Mutating a nanobody against a LytTR family regulator

The target is a LytTR family two component transcriptional regulator from Bacteroidota.

Target sequence: MQPCRILIVEDESLVAMDMERMLTHIGYEVLPNVNNYDEALQLLDTTKPDLVLLDINLNDTKTGIDLSQRIQQQYKLPFIYITSHSDKTTVDQAIVTKPSGYLLKPFDENDLYTAIEVALSNFSGKQSNHHQQEAALVCKDALFIKNDKNFVRVDIDDICWIESEHNYLYIISPKGKHIIRSNFRDFQQQVPAAKFIQVHKSYVINLDKVEAFSHTDITINGKEIPLSRLYKDDFFACMKRIL

Starting nanobody, numbered sequentially along the chain: EVQLVESGGGLVQPGGSLRLSCAASGRVSDLLIMAWYRQAPGKGRELVAGINVGDIIKYADSVKGRFTISRDNAKNTLYLQMNSLRPEDTAVYYCVASSIIRIRRRFSLEDQYAYWGQGTLVTVSS

Computed backbone of the complex, before any changes:
Amino acid sequence: MQPCRILIVEDESLVAMDMERMLTHIGYEVLPNVNNYDEALQLLDTTKPDLVLLDINLNDTKTGIDLSQRIQQQYKLPFIYITSHSDKTTVDQAIVTKPSGYLLKPFDENDLYTAIEVALSNFSGKQSNHHQQEAALVCKDALFIKNDKNFVRVDIDDICWIESEHNYLYIISPKGKHIIRSNFRDFQQQVPAAKFIQVHKSYVINLDKVEAFSHTDITINGKEIPLSRLYKDDFFACMKRIL
Amino acid sequence: EVQLVESGGGLVQPGGSLRLSCAASGRVSDLLIMAWYRQAPGKGRELVAGINVGDIIKYADSVKGRFTISRDNAKNTLYLQMNSLRPEDTAVYYCVASSIIRIRRRFSLEDQYAYWGQGTLVTVSS
């Protein structure tokens, strides 16, 4: 699993270093920090981050608001403003760009983690709602996932489990692996709740595909899926109907 | 490893009662399911009754209403109370357990249950 990849756009080097330390401790991959508009665009083109943290006030001819507008138009990625102080005019201008979050300095690791997870969740939901009629279609019995110019059919009954990697879901079936930009919350609203259950922070499984289980593991298609303590009681309650 | 030791078998007249016990020792906290199987002369092994960690109980149709499975978690002991015994209940009774619940019935009994006792003979004869 590749961690979620974060780009920091911040002209104060000590702040950027502190954010990098926090993000790395949480488990995110931090791309090389940049401190201006042009360098940020270069990295957006070459590294394909999953989320951007950007300061409104850059020491540059263009601002973080200018960068965010470019991100909305060209890259379609979630972004969070990080700023030390804002008057009402600056805040009003920032909000119009529809950021995925807005953090005031100083903040702690928990604030940063929460803002990123909310931004990733909300962006996936916004993409799903806005995009479902043009890029992906959901039927009662299948998902239609856009692959270049075509839609690929994935039957819901064929899905063995789903793995989460931040803003992506990996849909595992006997025929292969398919990737969508989504989260467990959005996915589970679209599929039969009686068939799919979360068993780990990173795994949702198809109950109809379970071959065996223990206190710590679930076997599906010959593979062992971890069963964490947080989800174990709900999983065992579901399996009582089968025993 | 888990060890299972059965007791309580013997000779009884039709209509009589017996209580089987199965003492479990070792890594018993990992167990998810325990059950009684029996094997009559010339026949295959068949489920009599099972109980899982959530106290969900299953009985074979042939023993419903006559047999009662229970367990004492403080003693790590599984019980089978057998009432209204019939000659067709004559068999070797095995206590079995597993730390894995296997859902597909294509697995052998030895694959479904990792731990087996030595068995205790029950004879119902007039």

All structures and effects on binding here are computed predictions, not measurements.

Round 1 makes Ile56Val in CDR2 of the starting nanobody, our first template, where Ile56 rests against the target's Lys240. The mutation is predicted to be neutral, and the template stays. Valine, one carbon shorter, only grazes the target's Lys240 and Leu243, which suggests that the original contact contributes little.

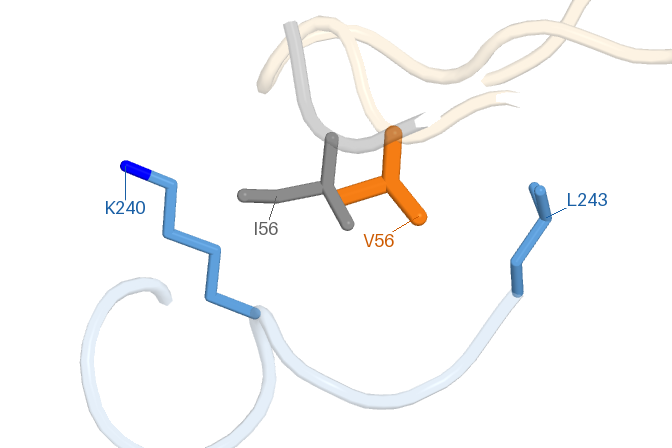
Ile56Val beside Lys240 and Leu243, with the old side chain gray, the new one orange and target residues blue. Each close-up shows one of several predicted models, with close polar atoms joined by dashes; some don't hold up in repeat predictions, and the text doesn't count them.

Round 2 tries Asp30Glu + Leu32Ile + Ile56Val. In CDR1, Asp30 brushes the target's His215 and Leu32 lies against Phe213, Ser214, His215 and Phe236, while Ile56 meets Lys240. The prediction is neutral, so nothing is kept. Glu30 and Val56 retain the old partners. Ile32 loses His215, which the binder's Leu31 and Val53 now reach, so a similar hydrophobic side chain seems tolerable in this combination.

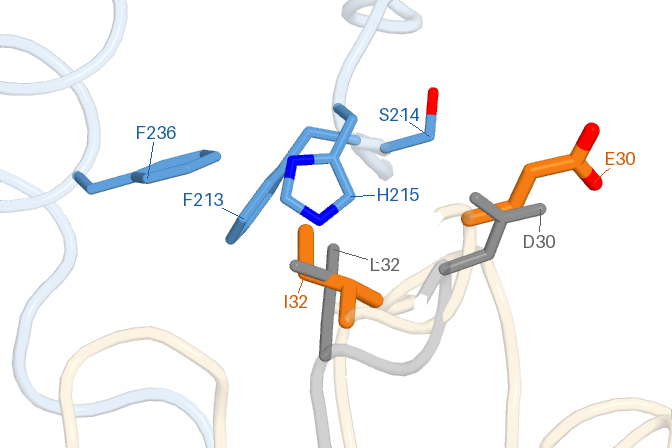
Leu32Ile and Asp30Glu with target Phe213, Ser214, His215 and Phe236.

Round 3 introduces Ile103His in CDR3. Ile103 contacts the target's Val210, Glu211, Phe213, Met239 and Ile242, and shares a backbone hydrogen bond with Glu211. The change is predicted to be deleterious and is dropped. Histidine keeps the bond but stops packing against Glu211 and Phe213. Its flat, polar ring probably suits this largely hydrophobic patch less well.

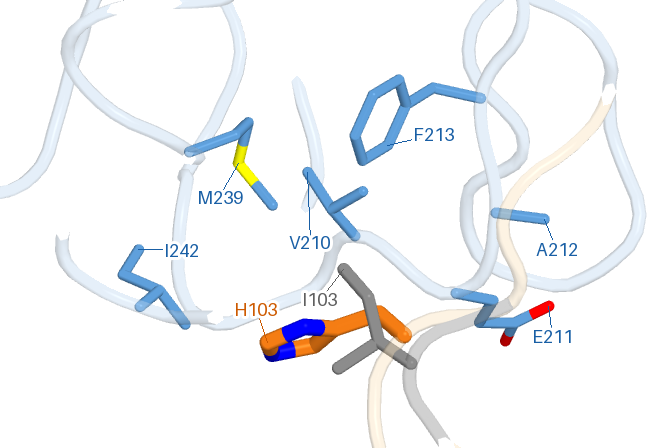
Ile103His among target Val210, Glu211, Phe213, Met239 and Ile242.

Round 4 tests Arg104Ala, replacing a CDR3 arginine that hydrogen bonds to the backbone of target Asp208. This is predicted to be neutral, leaving the template unchanged. Ala104 forms a backbone hydrogen bond with target Glu211, and the binder's Arg106 gains a salt bridge to the same residue. These may offset the lost bond and some lost packing nearby.

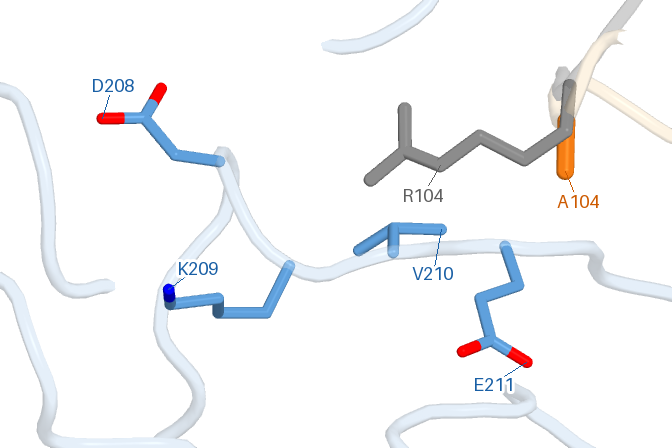
Arg104Ala near target Asp208, Lys209, Val210 and Glu211.

Round 5 makes Leu32Gln, at the leucine that sits against the target's Phe213, Ser214, His215 and Phe236. The predicted effect is strongly deleterious, and the mutation is discarded. The nanobody can no longer be placed reliably, so there are no new contacts to read. A plausible cause is the cost of burying a polar amide against two phenylalanines.

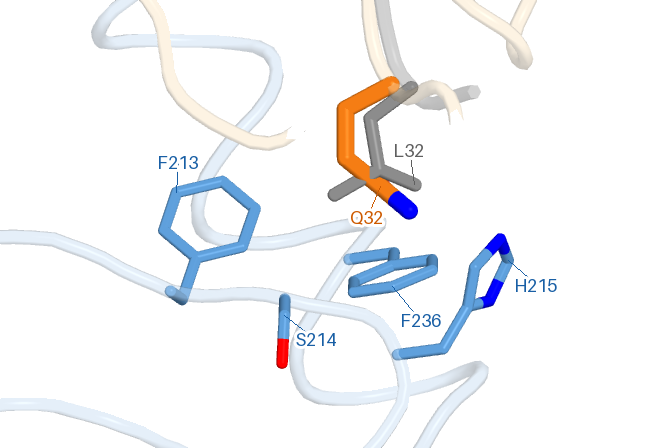
Leu32Gln overlaid on the template's pose, with target Phe213, Ser214, His215 and Phe236.

Round 6 tries Ile56Trp at the CDR2 position touching target Lys240. It is predicted to be beneficial, and this variant becomes the template. Trp56 spreads across the target's Lys240, Arg241 and Leu243, while the binder's Asn52 gains a hydrogen bond to the backbone of target Ile242. The broad indole likely covers more nonpolar surface, which even lysine and arginine offer along their carbon chains.

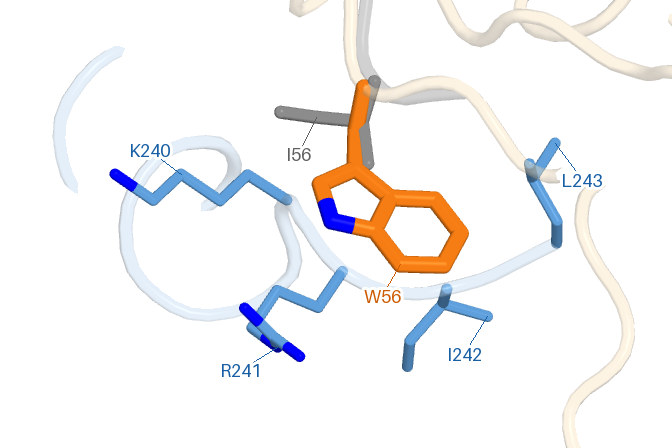
Ile56Trp with target Lys240, Arg241, Ile242 and Leu243.

Round 7 combines Leu32Val + Ser99Gly + Ile101Pro. Leu32 occupies its patch around target Phe213 and Phe236. In CDR3, Ser99 skims the target's Phe213 through His215, and Ile101 touches Phe213 and Ile242 while pairing its backbone with that of Phe213. The set is predicted to be strongly deleterious and is rejected. No dependable pose emerges. Proline lacks a backbone NH and could disrupt the pairing, though the shorter valine or flexible glycine may also contribute.

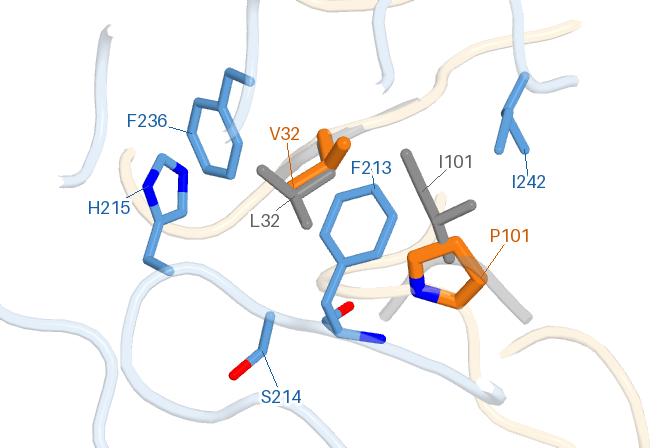
Ile101Pro and Leu32Val overlaid on the template's pose, with target Phe213, His215, Phe236 and Ile242.

Round 8 makes Gly54Phe in CDR2, where glycine has no consistent contact with the target. Predicted to be beneficial, the mutation joins Trp56 in the template. The ring nestles against the target's Phe213, Phe236, Met239, Lys240 and Leu243, bridging a strand and a helix. Covering this hydrophobic surface apparently outweighs the loss of hydrogen bonds from the binder's Asn52 and packing from its Ile33.

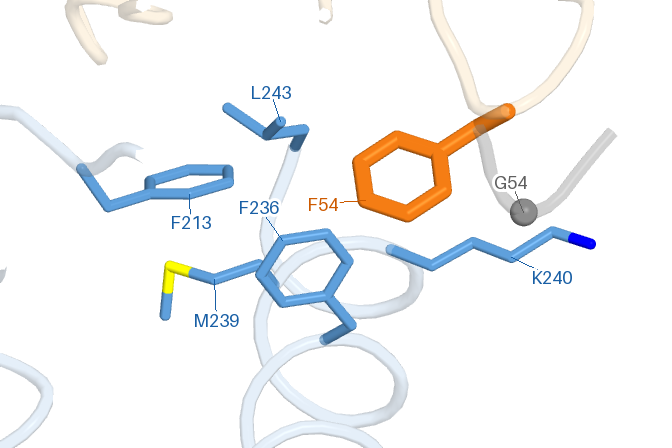
Gly54Phe with target Phe213, Phe236, Met239, Lys240 and Leu243.

Round 9 tests Phe54Thr + Ile101Val + Ile103Arg. Phe54 covers the surface just described, Ile101 lies on target Phe213, and Ile103 meets target Val210, Glu211, Phe213 and Leu243. Together they are predicted to be strongly deleterious, and the template stands. Thr54 reaches only target Phe236, Arg103 packs against Glu211 and Ile242, and Val101 keeps the old contacts. The backbone bonds at 101 and 103 survive, so lost hydrophobic packing at 54, 103 or both is the likelier cause.

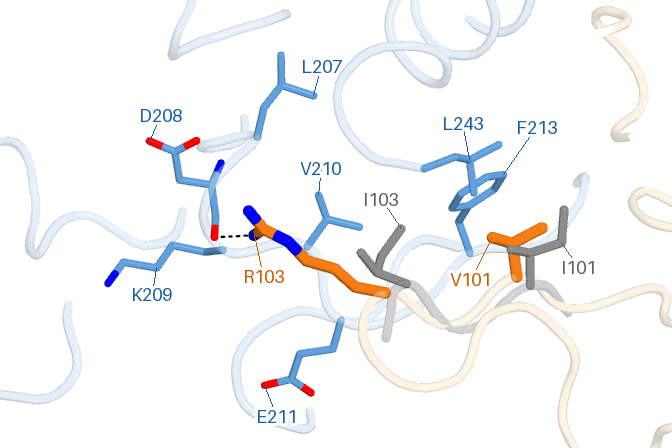
Ile103Arg and Ile101Val near target Val210, Glu211, Phe213 and Leu243.

Round 10 tries Trp56Ile + Ser99Glu + Arg102Tyr. Trp56 now touches target Lys240 and Leu243, Ser99 skims Phe213 through His215, and Arg102 in CDR3 rests on Ala212. The combination is predicted to be beneficial, and all three enter the template. Ile56 keeps only Leu243, while Glu99 and Tyr102 have their predecessors' partners. The binder's Ile101 and Arg106 now reach target Leu243, and Arg106 hydrogen bonds to the backbone of Ile242. CDR3 may be settling more snugly, but no single mutation can be credited. Tryptophan at 56 appears dispensable in this setting.

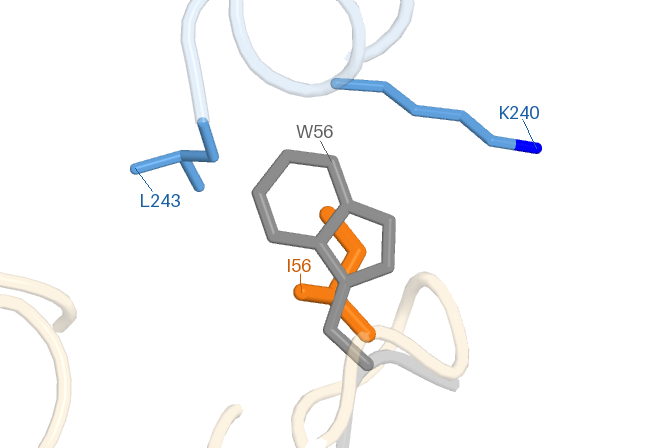
Trp56Ile beside target Lys240 and Leu243.

Round 11 makes Phe54Val + Ile100Trp + Arg106Met. Phe54 bridges the target's strand and helix. In CDR3, Ile100 grazes target Ala212 through Ser214, and Arg106 engages Ile242 and Leu243. The predicted result is deleterious, so none is retained. Trp100 gains packing on target Ala212, Phe213, Ser214, Asp217 and Glu224, but Val54 keeps only Lys240, and Met106 loses the hydrogen bond and just brushes Leu243. Those losses probably exceed anything the tryptophan adds.

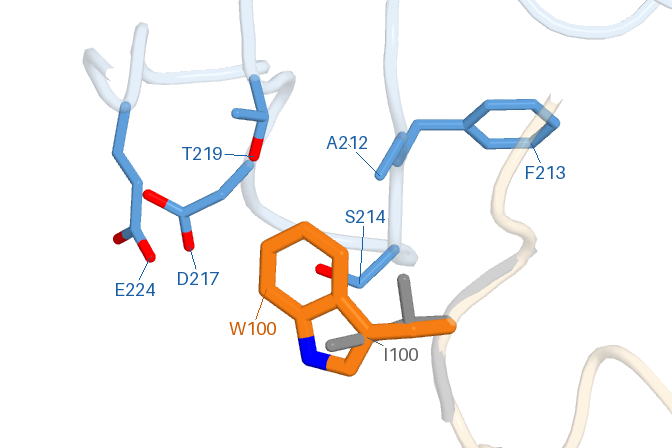
Ile100Trp with target Ala212, Phe213, Ser214, Asp217 and Glu224.

Round 12 combines Phe54Trp + Ile56Trp + Ile103Phe. Phe54 sits on its hydrophobic patch, Ile56 on target Leu243, and Ile103 on Val210, Glu211 and Phe213. This variant is predicted to be strongly deleterious and is set aside. The tryptophans reach no new partners, and Phe103 keeps its backbone bond but loses the packing. The larger rings may not fit together, though their individual effects cannot be separated.

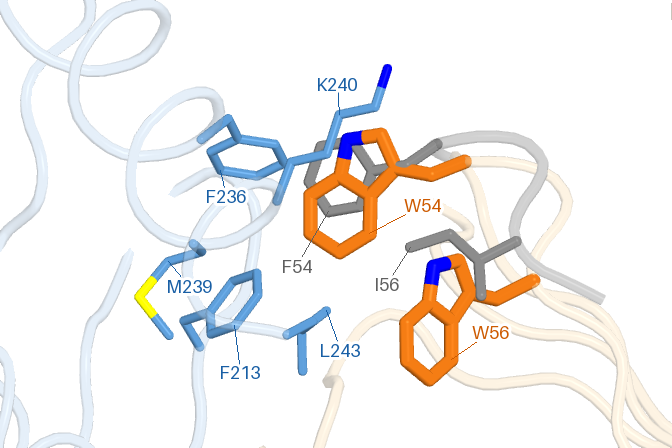
Phe54Trp and Ile56Trp with target Phe213, Phe236, Met239, Lys240 and Leu243.

Round 13 alters CDR1 with Ser29Asn + Asp30Glu + Leu32Arg. The backbone of Ser29 hydrogen bonds to target His215, Asp30 brushes that histidine, and Leu32 contacts it along with Phe213, Ser214 and Phe236. The prediction is strongly deleterious, and the template holds. Glu30 and Arg32 both lie against His215, but Asn29 has no stable contact and position 32 leaves both phenylalanines. As with glutamine, losing hydrophobic character here is the leading suspect.

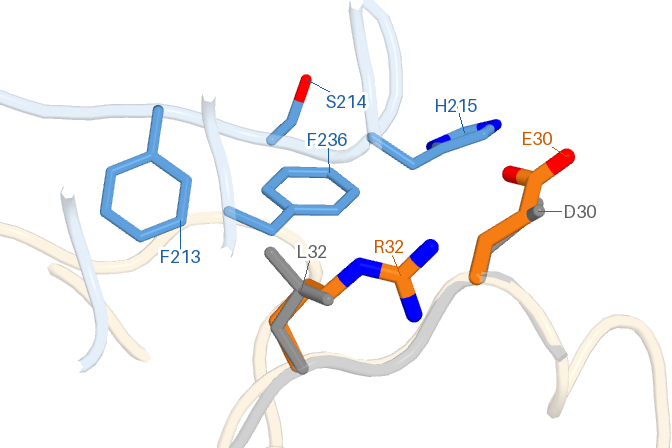
Leu32Arg and Asp30Glu with target Phe213, Ser214, His215 and Phe236.

Round 14 tests Phe54Trp + Glu99Leu + Ile103His. Phe54 spans the target's strand and helix, Glu99 skims Phe213 through His215, and Ile103 lies on Val210, Glu211 and Phe213. The trio is predicted to be strongly deleterious and is not adopted. Trp54 keeps the same partners, Leu99 loses target His215, and His103 trades Phe213 for Met239, Ile242 and Leu243. The binder's Ile56 and Ile101 also let go of Leu243. A polar ring among hydrophobic neighbors may be part of the cost, however many it touches.

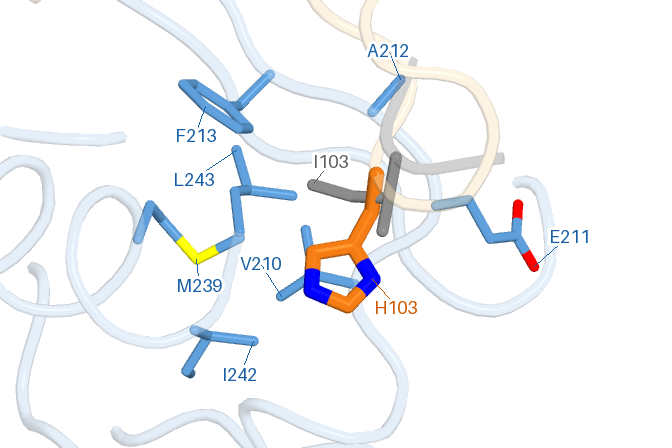
Ile103His among target Val210, Glu211, Phe213, Met239, Ile242 and Leu243.

Round 15 makes Leu31Ile in CDR1, where leucine only grazes target His215. The swap is predicted to be neutral and is not carried forward. Isoleucine makes the same glancing contact, as might be expected at the interface's edge. The binder's Arg106 loses its hydrogen bond to target Ile242, suggesting that this bond is not essential.

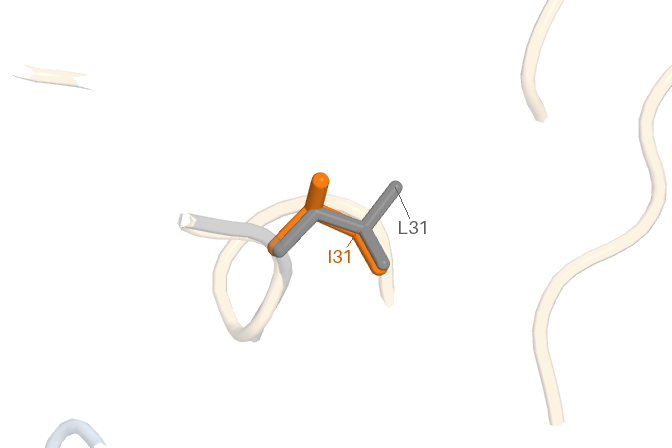
Leu31Ile, with no target residue near enough to be drawn.

Round 16 tries Glu99Leu alone, at a glutamate in light contact with target Phe213, Ser214 and His215. It is predicted to be deleterious, so Glu99 stays. Leu99 still skims the first two, but the binder's Arg106 loses its hold on target Ile242 and Leu243. The faint direct contacts do not explain the result, and an indirect effect on the shape of CDR3 is possible.

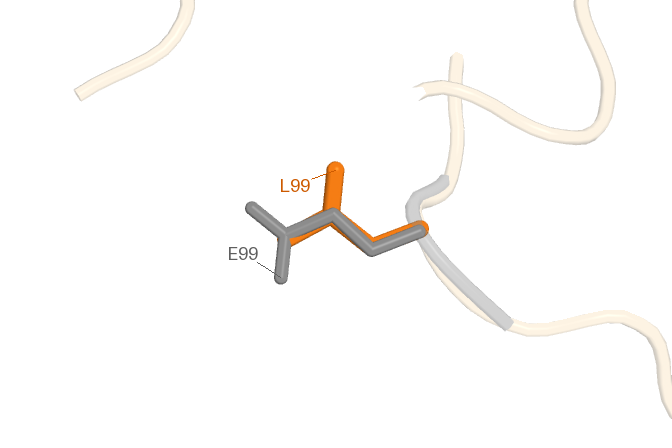
Glu99Leu, with no target residue near enough to be drawn.

Round 17 applies Ile103His to the current template, where Ile103 packs against target Val210, Glu211 and Phe213. Here it is predicted to be strongly deleterious, and isoleucine remains. His103 retains only the backbone bond to Glu211, and the binder's Ile101 and Arg106 both lose target Leu243. With round 3, this suggests that aliphatic packing at 103 helps seat the loop.

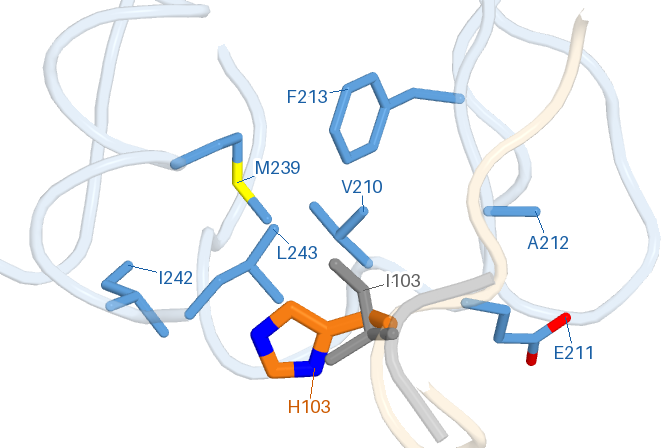
Ile103His with target Val210, Glu211, Phe213, Met239, Ile242 and Leu243.

The best design overall is the template from round 10. It differs from the start by Gly54Phe + Ser99Glu + Arg102Tyr, position 56 having returned to isoleucine. It is predicted to bind far better than the start, with a confidently modelled interface.

Final sequence: EVQLVESGGGLVQPGGSLRLSCAASGRVSDLLIMAWYRQAPGKGRELVAGINVFDIIKYADSVKGRFTISRDNAKNTLYLQMNSLRPEDTAVYYCVASEIIYIRRRFSLEDQYAYWGQGTLVTVSS

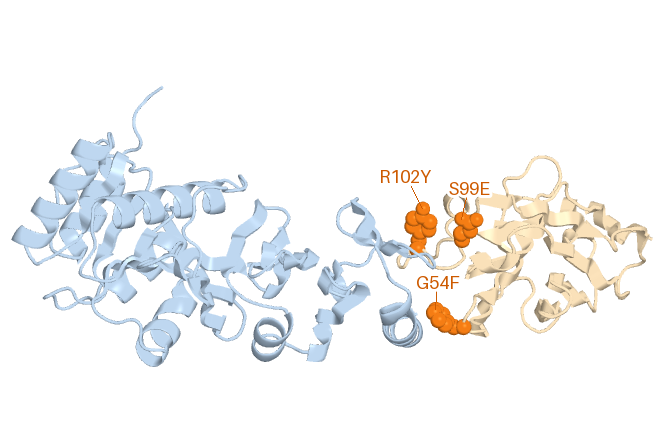
The final complex, with the target pale blue, the binder pale orange and side chains that differ from the start as orange spheres.

The predictions favor a binder that covers the hydrophobic surface around the target's Phe213 and Phe236, chiefly through positions 32, 54 and 103. They favor leucine, or perhaps isoleucine, at 32, phenylalanine at 54 and isoleucine at 103. The backbones of the binder's Ile101 and Ile103 should stay paired with the target strand at Phe213 and Glu211, although that pairing alone does not seem sufficient. Glutamate is preferred to leucine at 99, Tyr102 is supported only as part of a combination, and positions 31, 56 and 104 allow some latitude.

The clearest things to avoid are glutamine at 32 and histidine at 103, both polar groups on hydrophobic surface. Arginine at either site, phenylalanine at 103, valine at 32, proline at 101, and threonine, valine or tryptophan at 54 also deserve caution, though each is disfavored only alongside other mutations.